Engineer: The target is a bacterial PqqD family protein: MKRNTDFMLREIAGEVVLVPTGQATQNFNGMITLNEVAAFIWKNLDEAGSKEKLVSMILDEFEVEEEIARRDVEGFVGALKEHGMVEES

The starting minibinder is: HKRPPKEDEFPYGLRYVGKRFLNPEEREKALAFLRKHRRKMRIIIRAVIEEFGEENKILKENLEEILRLL

Predicted structure:
């Protein structure tokens, strides 16, 4: 599981944004803001390589229930895949 | 570590800022959020336009429209 490299990450005014470039502009003509947990997932997605590893990393970084972290990882990664922002590996 | 802040736009902490993917109801909700953080969003949007706008004119046009609505 790897991030689509056509989405550029920037941190501006304390917020994390993804900006589509290249072929990603075929499906996106705006920018995407990420909250703190979503930004953490994005930044660690390639290294984690799996949803299960992402959940483990979230539980280590944030004070959240495991059930909530699993739901959020599943939903966030699912949304990323639906929009072509993450590739299966 | 801390509990993550609750987010109220787009599932799972994602928020799309752009014109083409919003129906009227989602547009007003997204604009309400952007207006709640108006000063910060203007800074972010202008920075994105400055860095990426020459290569992506559609992105620039859509973000400029958002600036006009804020």
């Amino acid at each position: 599981m790897k991030r689509n490299t056509d989405f550029m990450l920037r941190e501006i005014a304390g917020e994390v944004v993804l900006v589509p470039t290249g072929q990603a502009t075929q499906n996106f003509n705006g920018m995407i803001t990420l909250n703190e947990v979503a930004a953490f997932i994005w930044k660690n997605l390639d290294e984690a390589g799996s949803k299960e590893k992402l959940v483990s990393m979230i539980l280590d970084e944030f004070e959240v229930e495991e059930e909530i972290a699993r739901r959020d990882v599943e939903g966030f990664v699912g949304a990323l895949k639906e929009h072509g922002m993450v590739e299966e590996s | 570590h801390k509990r993550p802040p609750k987010e109220d736009e787009f599932p799972y902490g994602l928020r799309y800022v752009g014109k083409r993917f919003l129906n009227p109801e989602e547009r007003e909700k997204a604009l309400a959020f952007l207006r709640k953080h108006r000063r910060k969003m203007r800074i972010i949007i202008r920075a994105v336009i400055e860095e990426f706008g020459e290569e992506n004119k559609i992105l620039k046009e859509n973000l400029e429209e958002i600036l006009r609505l804020l």

Every structure and binding outcome here is predicted rather than measured.

Binder Tyr12, in a loop, rests against target Gly75 and Phe76. What is the net effect of p.Tyr12Arg?

Analyst: No net effect is predicted, so the starting sequence remains the working design. Arginine only grazes that patch, suggesting the ring is dispensable.

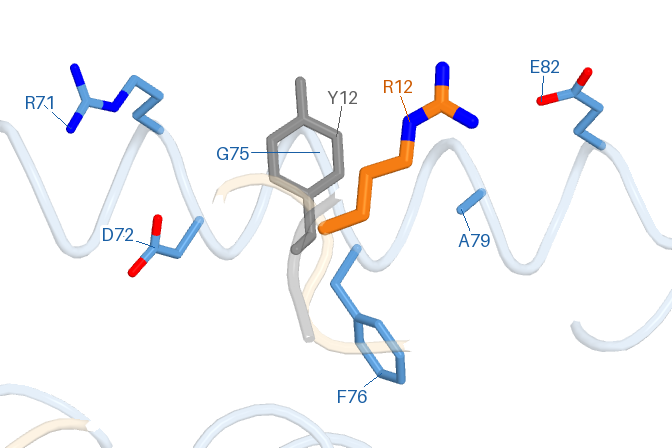
The p.Tyr12Arg mutation, old side chain gray and new orange, with target residues including Gly75 and Phe76 in blue. Only one of the repeated predictions is pictured each time, with dashes for its possible hydrogen bonds; the text counts only contacts that most of the models share.

Engineer: Glu51, in the binder's first helix, forms a salt bridge with target Arg10. How do you rate p.Glu51Trp?

Analyst: Harmful, by the prediction, so glutamate stays. Tryptophan hardly reaches Arg10, and losing the charge pairing probably explains the cost.

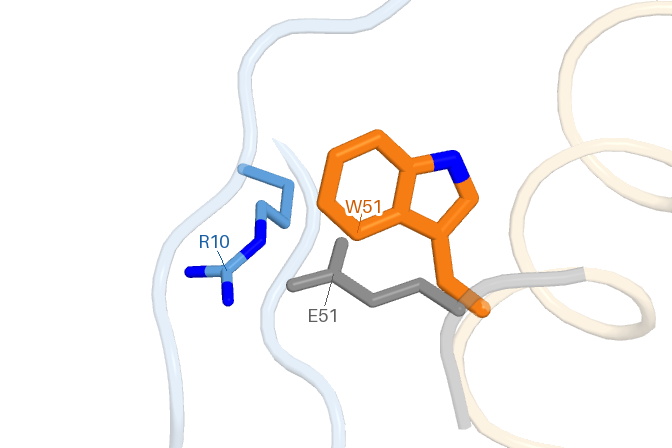
The p.Glu51Trp mutation beside target Arg10.

Engineer: Tyr16, on the binder's strand, contacts target Phe28 and Gly30 and hydrogen-bonds to the backbone of Asn29 and Gly30. Does p.Tyr16Phe push affinity up or down?

Analyst: Up, as modelled, and this becomes the working design. Phenylalanine sits against target Phe28, Ile32 and His83, while binder Asn56 gains a hydrogen bond to target Asn29. Without its hydroxyl, the ring seems better suited to this largely nonpolar patch.

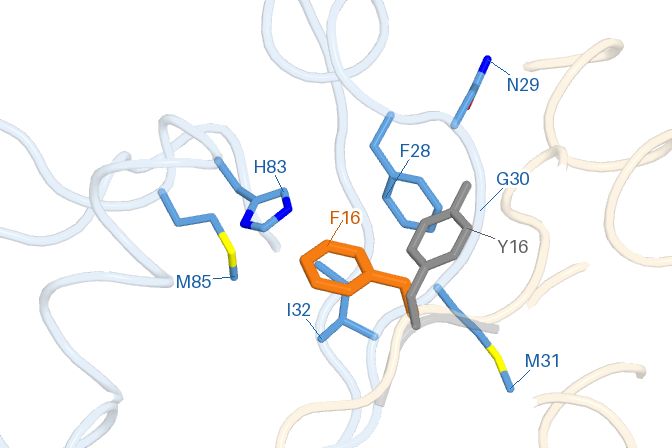
The p.Tyr16Phe mutation among target Phe28, Ile32 and His83.

Engineer: Ile44, in the binder's first helix, touches target Ile12, Glu15 and Met31. Would you expect p.Ile44Val to loosen the hold?

Analyst: No, the predicted hold is about the same, and isoleucine stays. Valine reaches the same residues, so a slightly smaller hydrophobic group apparently suffices.

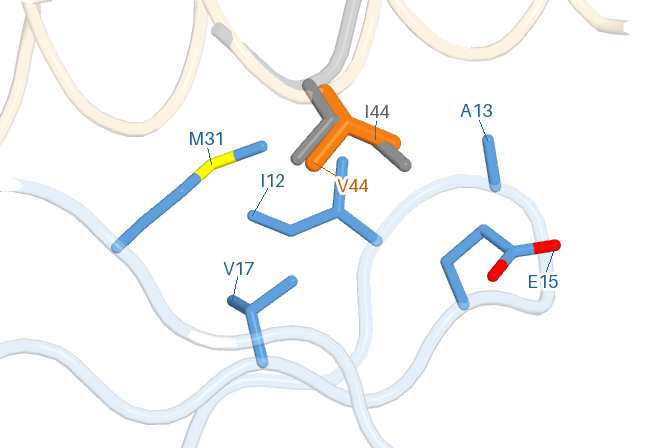
The p.Ile44Val mutation near target Ile12, Glu15 and Met31.

Engineer: In the binder's loop, Asp8 and Gly13 make backbone hydrogen bonds with target Asn35, while Phe10 lies against target Val37, Val64, Ile68 and Asp72. What is the net effect of p.Asp8Gln + p.Phe10Met + p.Gly13Ala?

Analyst: A net loss in computed binding, so none is kept. Met10 makes a backbone hydrogen bond to target Asn35 but gives up the ring's packing, and Gln8 and Ala13 only skim the target. Lost packing or a shifted loop could be responsible; no mutation can be singled out.

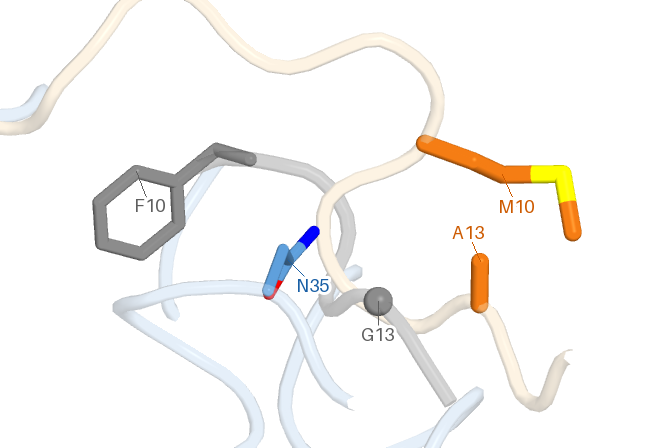
The p.Phe10Met and p.Gly13Ala mutations near target Asn35, with the old binder overlaid on the new pose.

Engineer: How do you rate p.Tyr12Asp, which replaces the binder's ring beside target Gly75 and Phe76?

Analyst: Neutral, most likely, going by the prediction, and it is not adopted. Aspartate makes no lasting contact, but binder Pro5 and Asp8 now lean on target Val37 and Asn35 respectively, perhaps compensating.

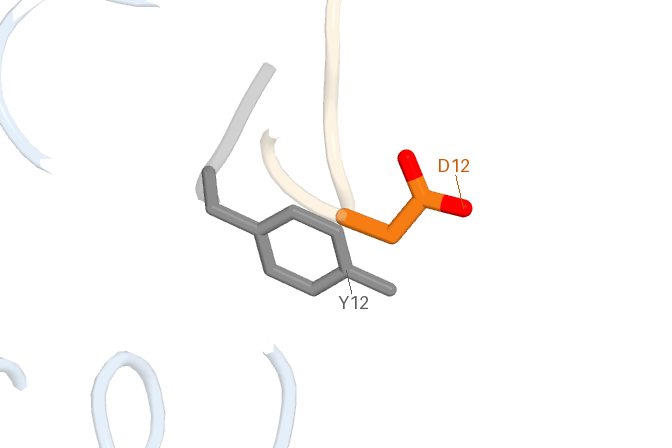
The p.Tyr12Asp mutation, with the old binder overlaid on the new pose.

Engineer: Ile45, in the binder's first helix, meets target Met31. Does p.Ile45Val move affinity up or down?

Analyst: Neither direction, it seems from the model, so isoleucine stays. Valine still meets Met31, presumably preserving the hydrophobic contact that matters.

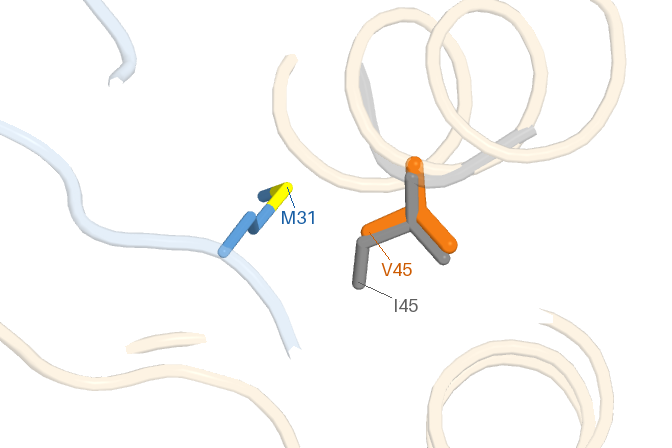
The p.Ile45Val mutation beside target Met31.

Engineer: Binder Tyr12 touches target Gly75 and Phe76, loop residue Gly18 brushes target Phe28 and Asn29, and Leu59, in the second helix, rests on target Asn29 and Gly30. Would p.Tyr12Arg + p.Gly18Ile + p.Leu59Ser loosen the hold?

Analyst: Yes, the predicted hold loosens greatly, and the variant is dropped. No reliable bound arrangement emerges, so contacts cannot explain it. Arg12 was tolerated earlier, which casts suspicion on crowding at binder position 18, lost packing at 59, or the combination.

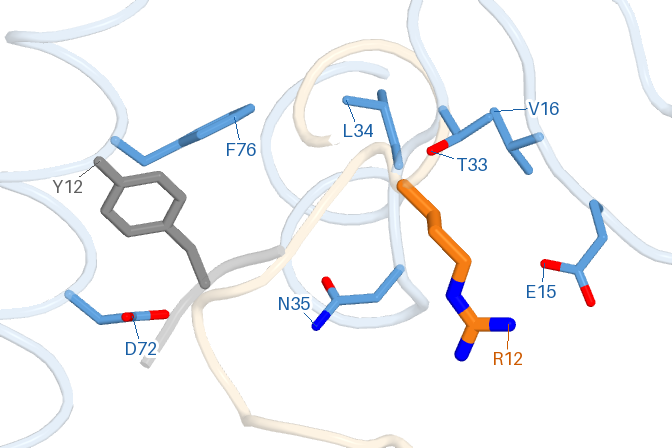
The p.Tyr12Arg mutation near target Asn35, Asp72 and Phe76, with the variant overlaid on the earlier pose.

Engineer: What is the net effect of p.Tyr12Gly, removing the binder side chain that meets target Gly75 and Phe76?

Analyst: A net gain in predicted binding, giving a new working design. Glycine has no stable contact, but binder Pro11 now settles against target Asn35. Since arginine and aspartate bring no gain here, glycine's backbone freedom is a likelier cause than removal of the ring.

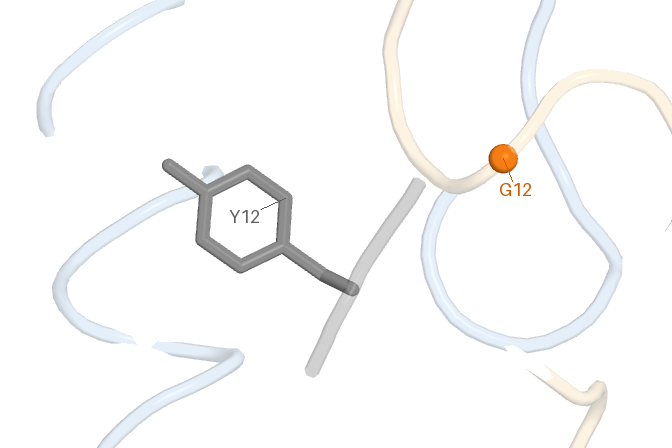
The p.Tyr12Gly mutation, with the old binder overlaid on the new pose.

Engineer: In the binder's loop, Pro4 touches target Glu63, and Pro11 touches target Thr33, Leu34 and Asn35. Phe33, in its first helix, makes no lasting contact. How do you rate p.Pro4Tyr + p.Pro11Glu + p.Phe33Trp?

Analyst: Most likely neutral, as computed, so none is carried forward. Tyr4 nestles among target Val37, Phe62, Val64, Ile68 and Asp72, hydrogen-bonding to Asp72, while binder Glu11 and Trp33 make only glancing contact. Losing Pro11's packing may cancel a gain from tyrosine.

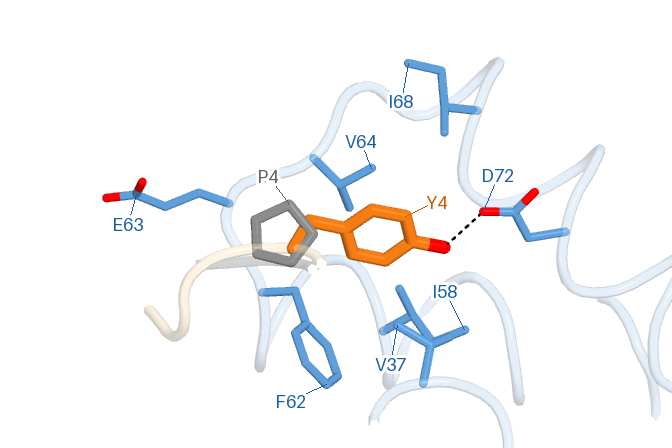
The p.Pro4Tyr mutation among target Val37, Phe62, Val64, Ile68 and Asp72.

Engineer: Binder Phe16 now contacts target Phe28, Ile32, His83 and Met85. Does p.Phe16Gln push affinity up or down?

Analyst: Sharply down in the prediction, so phenylalanine stays. Glutamine keeps Phe28 and hydrogen-bonds to His83, but loses Ile32 and Met85. A polar bond seems a poor substitute for that hydrophobic packing.

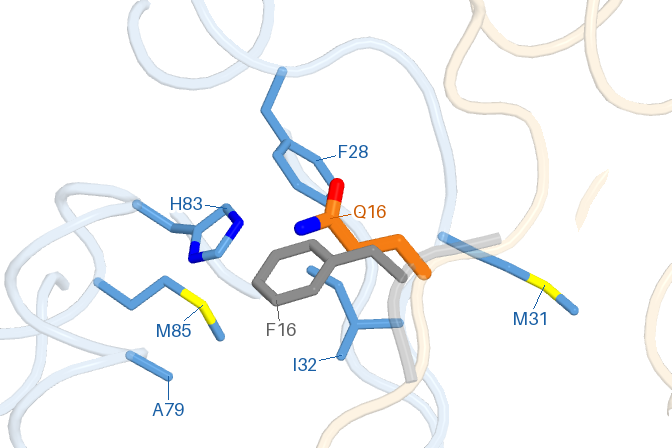
The p.Phe16Gln mutation near target Phe28, Ile32, His83 and Met85.

Engineer: Would p.Phe16Lys, replacing the same ring on that patch, loosen the hold?

Analyst: Yes, the modelled hold is far looser, and lysine is rejected. It touches and hydrogen-bonds to target His83 but abandons the rest of the patch, and binder Gly13 loses its backbone bond to target Asn35. A charge probably suits this greasy surface badly.

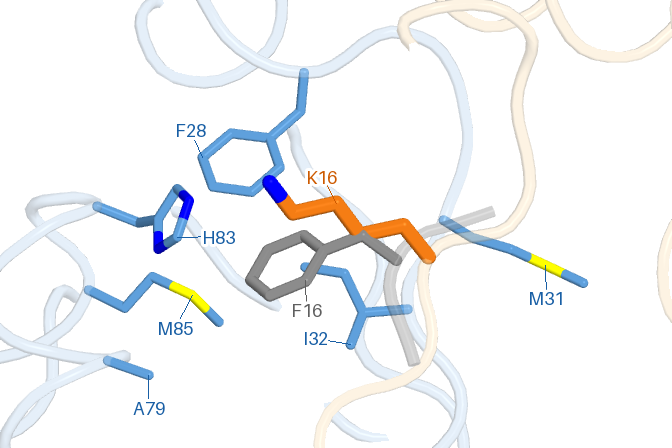
The p.Phe16Lys mutation near target Phe28, Ile32, His83 and Met85.

Engineer: Binder Pro4 touches target Glu63, loop residue Lys19 grazes target Phe28, and Ala32, in the first helix, has no stable contact. What is the net effect of p.Pro4Tyr + p.Lys19Glu + p.Ala32Arg?

Analyst: A net gain in predicted binding, and all three enter the working design. Tyr4 again fills the patch around target Val37 and bonds to Asp72. Binder Glu19 lies against target Phe28 and hydrogen-bonds to His83, while binder Arg32 finds no lasting partner. Both new interactions plausibly help, but neither is isolated, and Tyr4 also appears in a neutral variant.

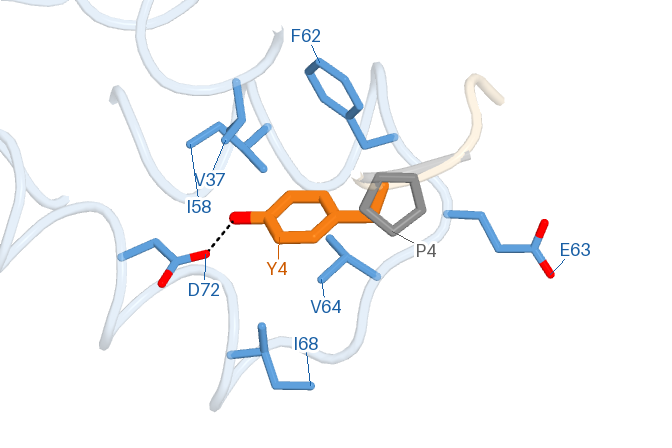
The p.Pro4Tyr mutation beside target Val37, Phe62, Val64, Ile68 and Asp72.

Engineer: Binder Pro11 lies along target Thr33, Leu34 and Asn35. How do you rate p.Pro11Val?

Analyst: Harmful, by the prediction, so proline stays. Valine makes no lasting contact, and binder Pro5, Phe10 and Arg15 also lose interactions. Proline's rigid ring may hold the loop in shape.

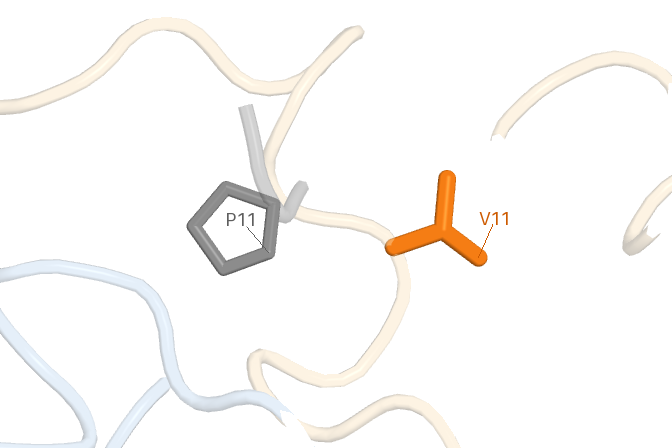
The p.Pro11Val mutation, with the old binder overlaid on the new pose.

Engineer: Binder Gly13 pairs with the backbone of target Asn35, Phe16 covers target Phe28, Ile32, His83 and Met85, and Glu19 engages target Phe28 and His83. Does p.Gly13Leu + p.Phe16Val + p.Glu19Val send affinity up or down?

Analyst: Down, as computed, so the working design stands. Leu13 reaches target Asp72 and Phe76 but loses the backbone bond, Val16 retains only target Phe28, and Val19 loses the bond to target His83. Any of these losses could contribute.

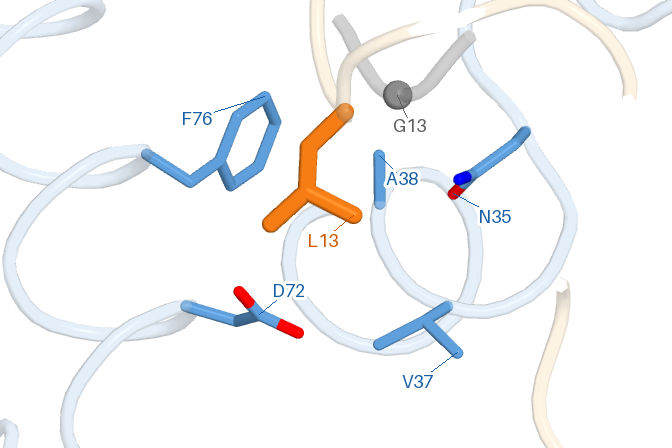
The p.Gly13Leu mutation near target Asn35, Asp72 and Phe76.

Engineer: Would p.Phe16Tyr loosen the hold, restoring the binder's hydroxyl beside target Phe28, Ile32, His83 and Met85?

Analyst: Yes, it is expected to loosen, so phenylalanine stays. Tyrosine hydrogen-bonds to His83 and keeps most of the packing, but loses Met85. The hydroxyl apparently costs more to accommodate than its bond repays.

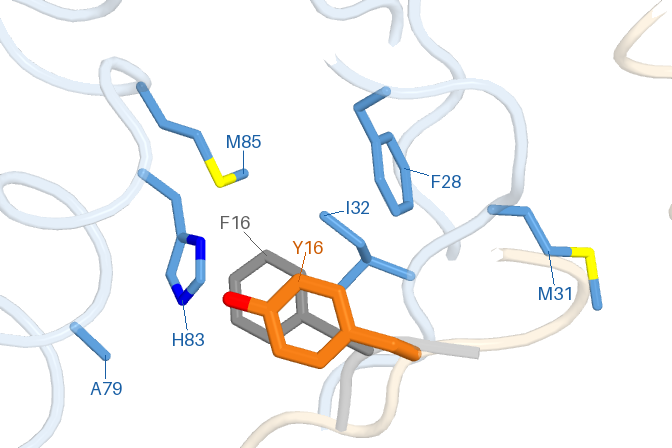
The p.Phe16Tyr mutation near target Phe28, Ile32, His83 and Met85.

Engineer: Which design is best overall?

Analyst: The one carrying p.Pro4Tyr + p.Tyr12Gly + p.Tyr16Phe + p.Lys19Glu + p.Ala32Arg, with a confidently modelled interface and far better predicted binding than the start: HKRYPKEDEFPGGLRFVGERFLNPEEREKALRFLRKHRRKMRIIIRAVIEEFGEENKILKENLEEILRLL

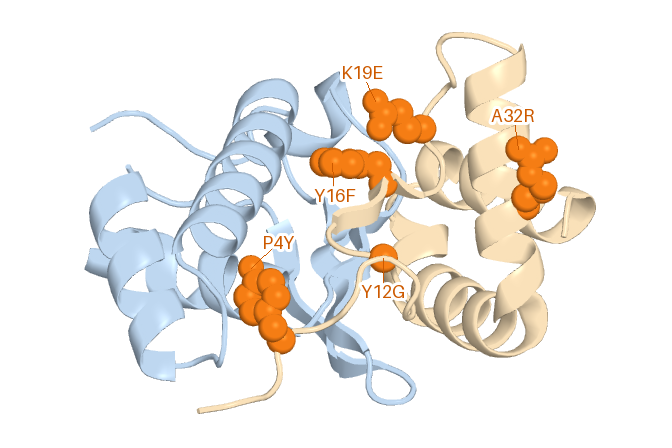
The final complex, target pale blue and binder pale orange, with side chains that differ from the start as orange spheres.

Engineer: What does this target want from a binder?

Analyst: The predictions favor backbone pairing of binder Gly13, Arg15 and Val17 with target Asn35, Thr33 and Met31, supported by hydrophobic binder Leu14 and Phe16. Position 16 is the clearest case: tyrosine fares worse than phenylalanine, and glutamine and lysine far worse.

In the binder's loop, they favor rigid Pro11 beside flexible Gly12. Its first helix should offer an acid at 51 for target Arg10, and hydrophobic groups at 44 and 45 for target Met31, where valine is tolerated at either. Binder Tyr4 and Glu19 add packing and hydrogen bonds, though their benefit appears only in combination.

The predictions argue against trading the binder's Phe16 packing, Pro11 ring or Glu51 salt bridge away and, less certainly, against enlarging its Gly13 or Gly18 or making Leu59 small and polar.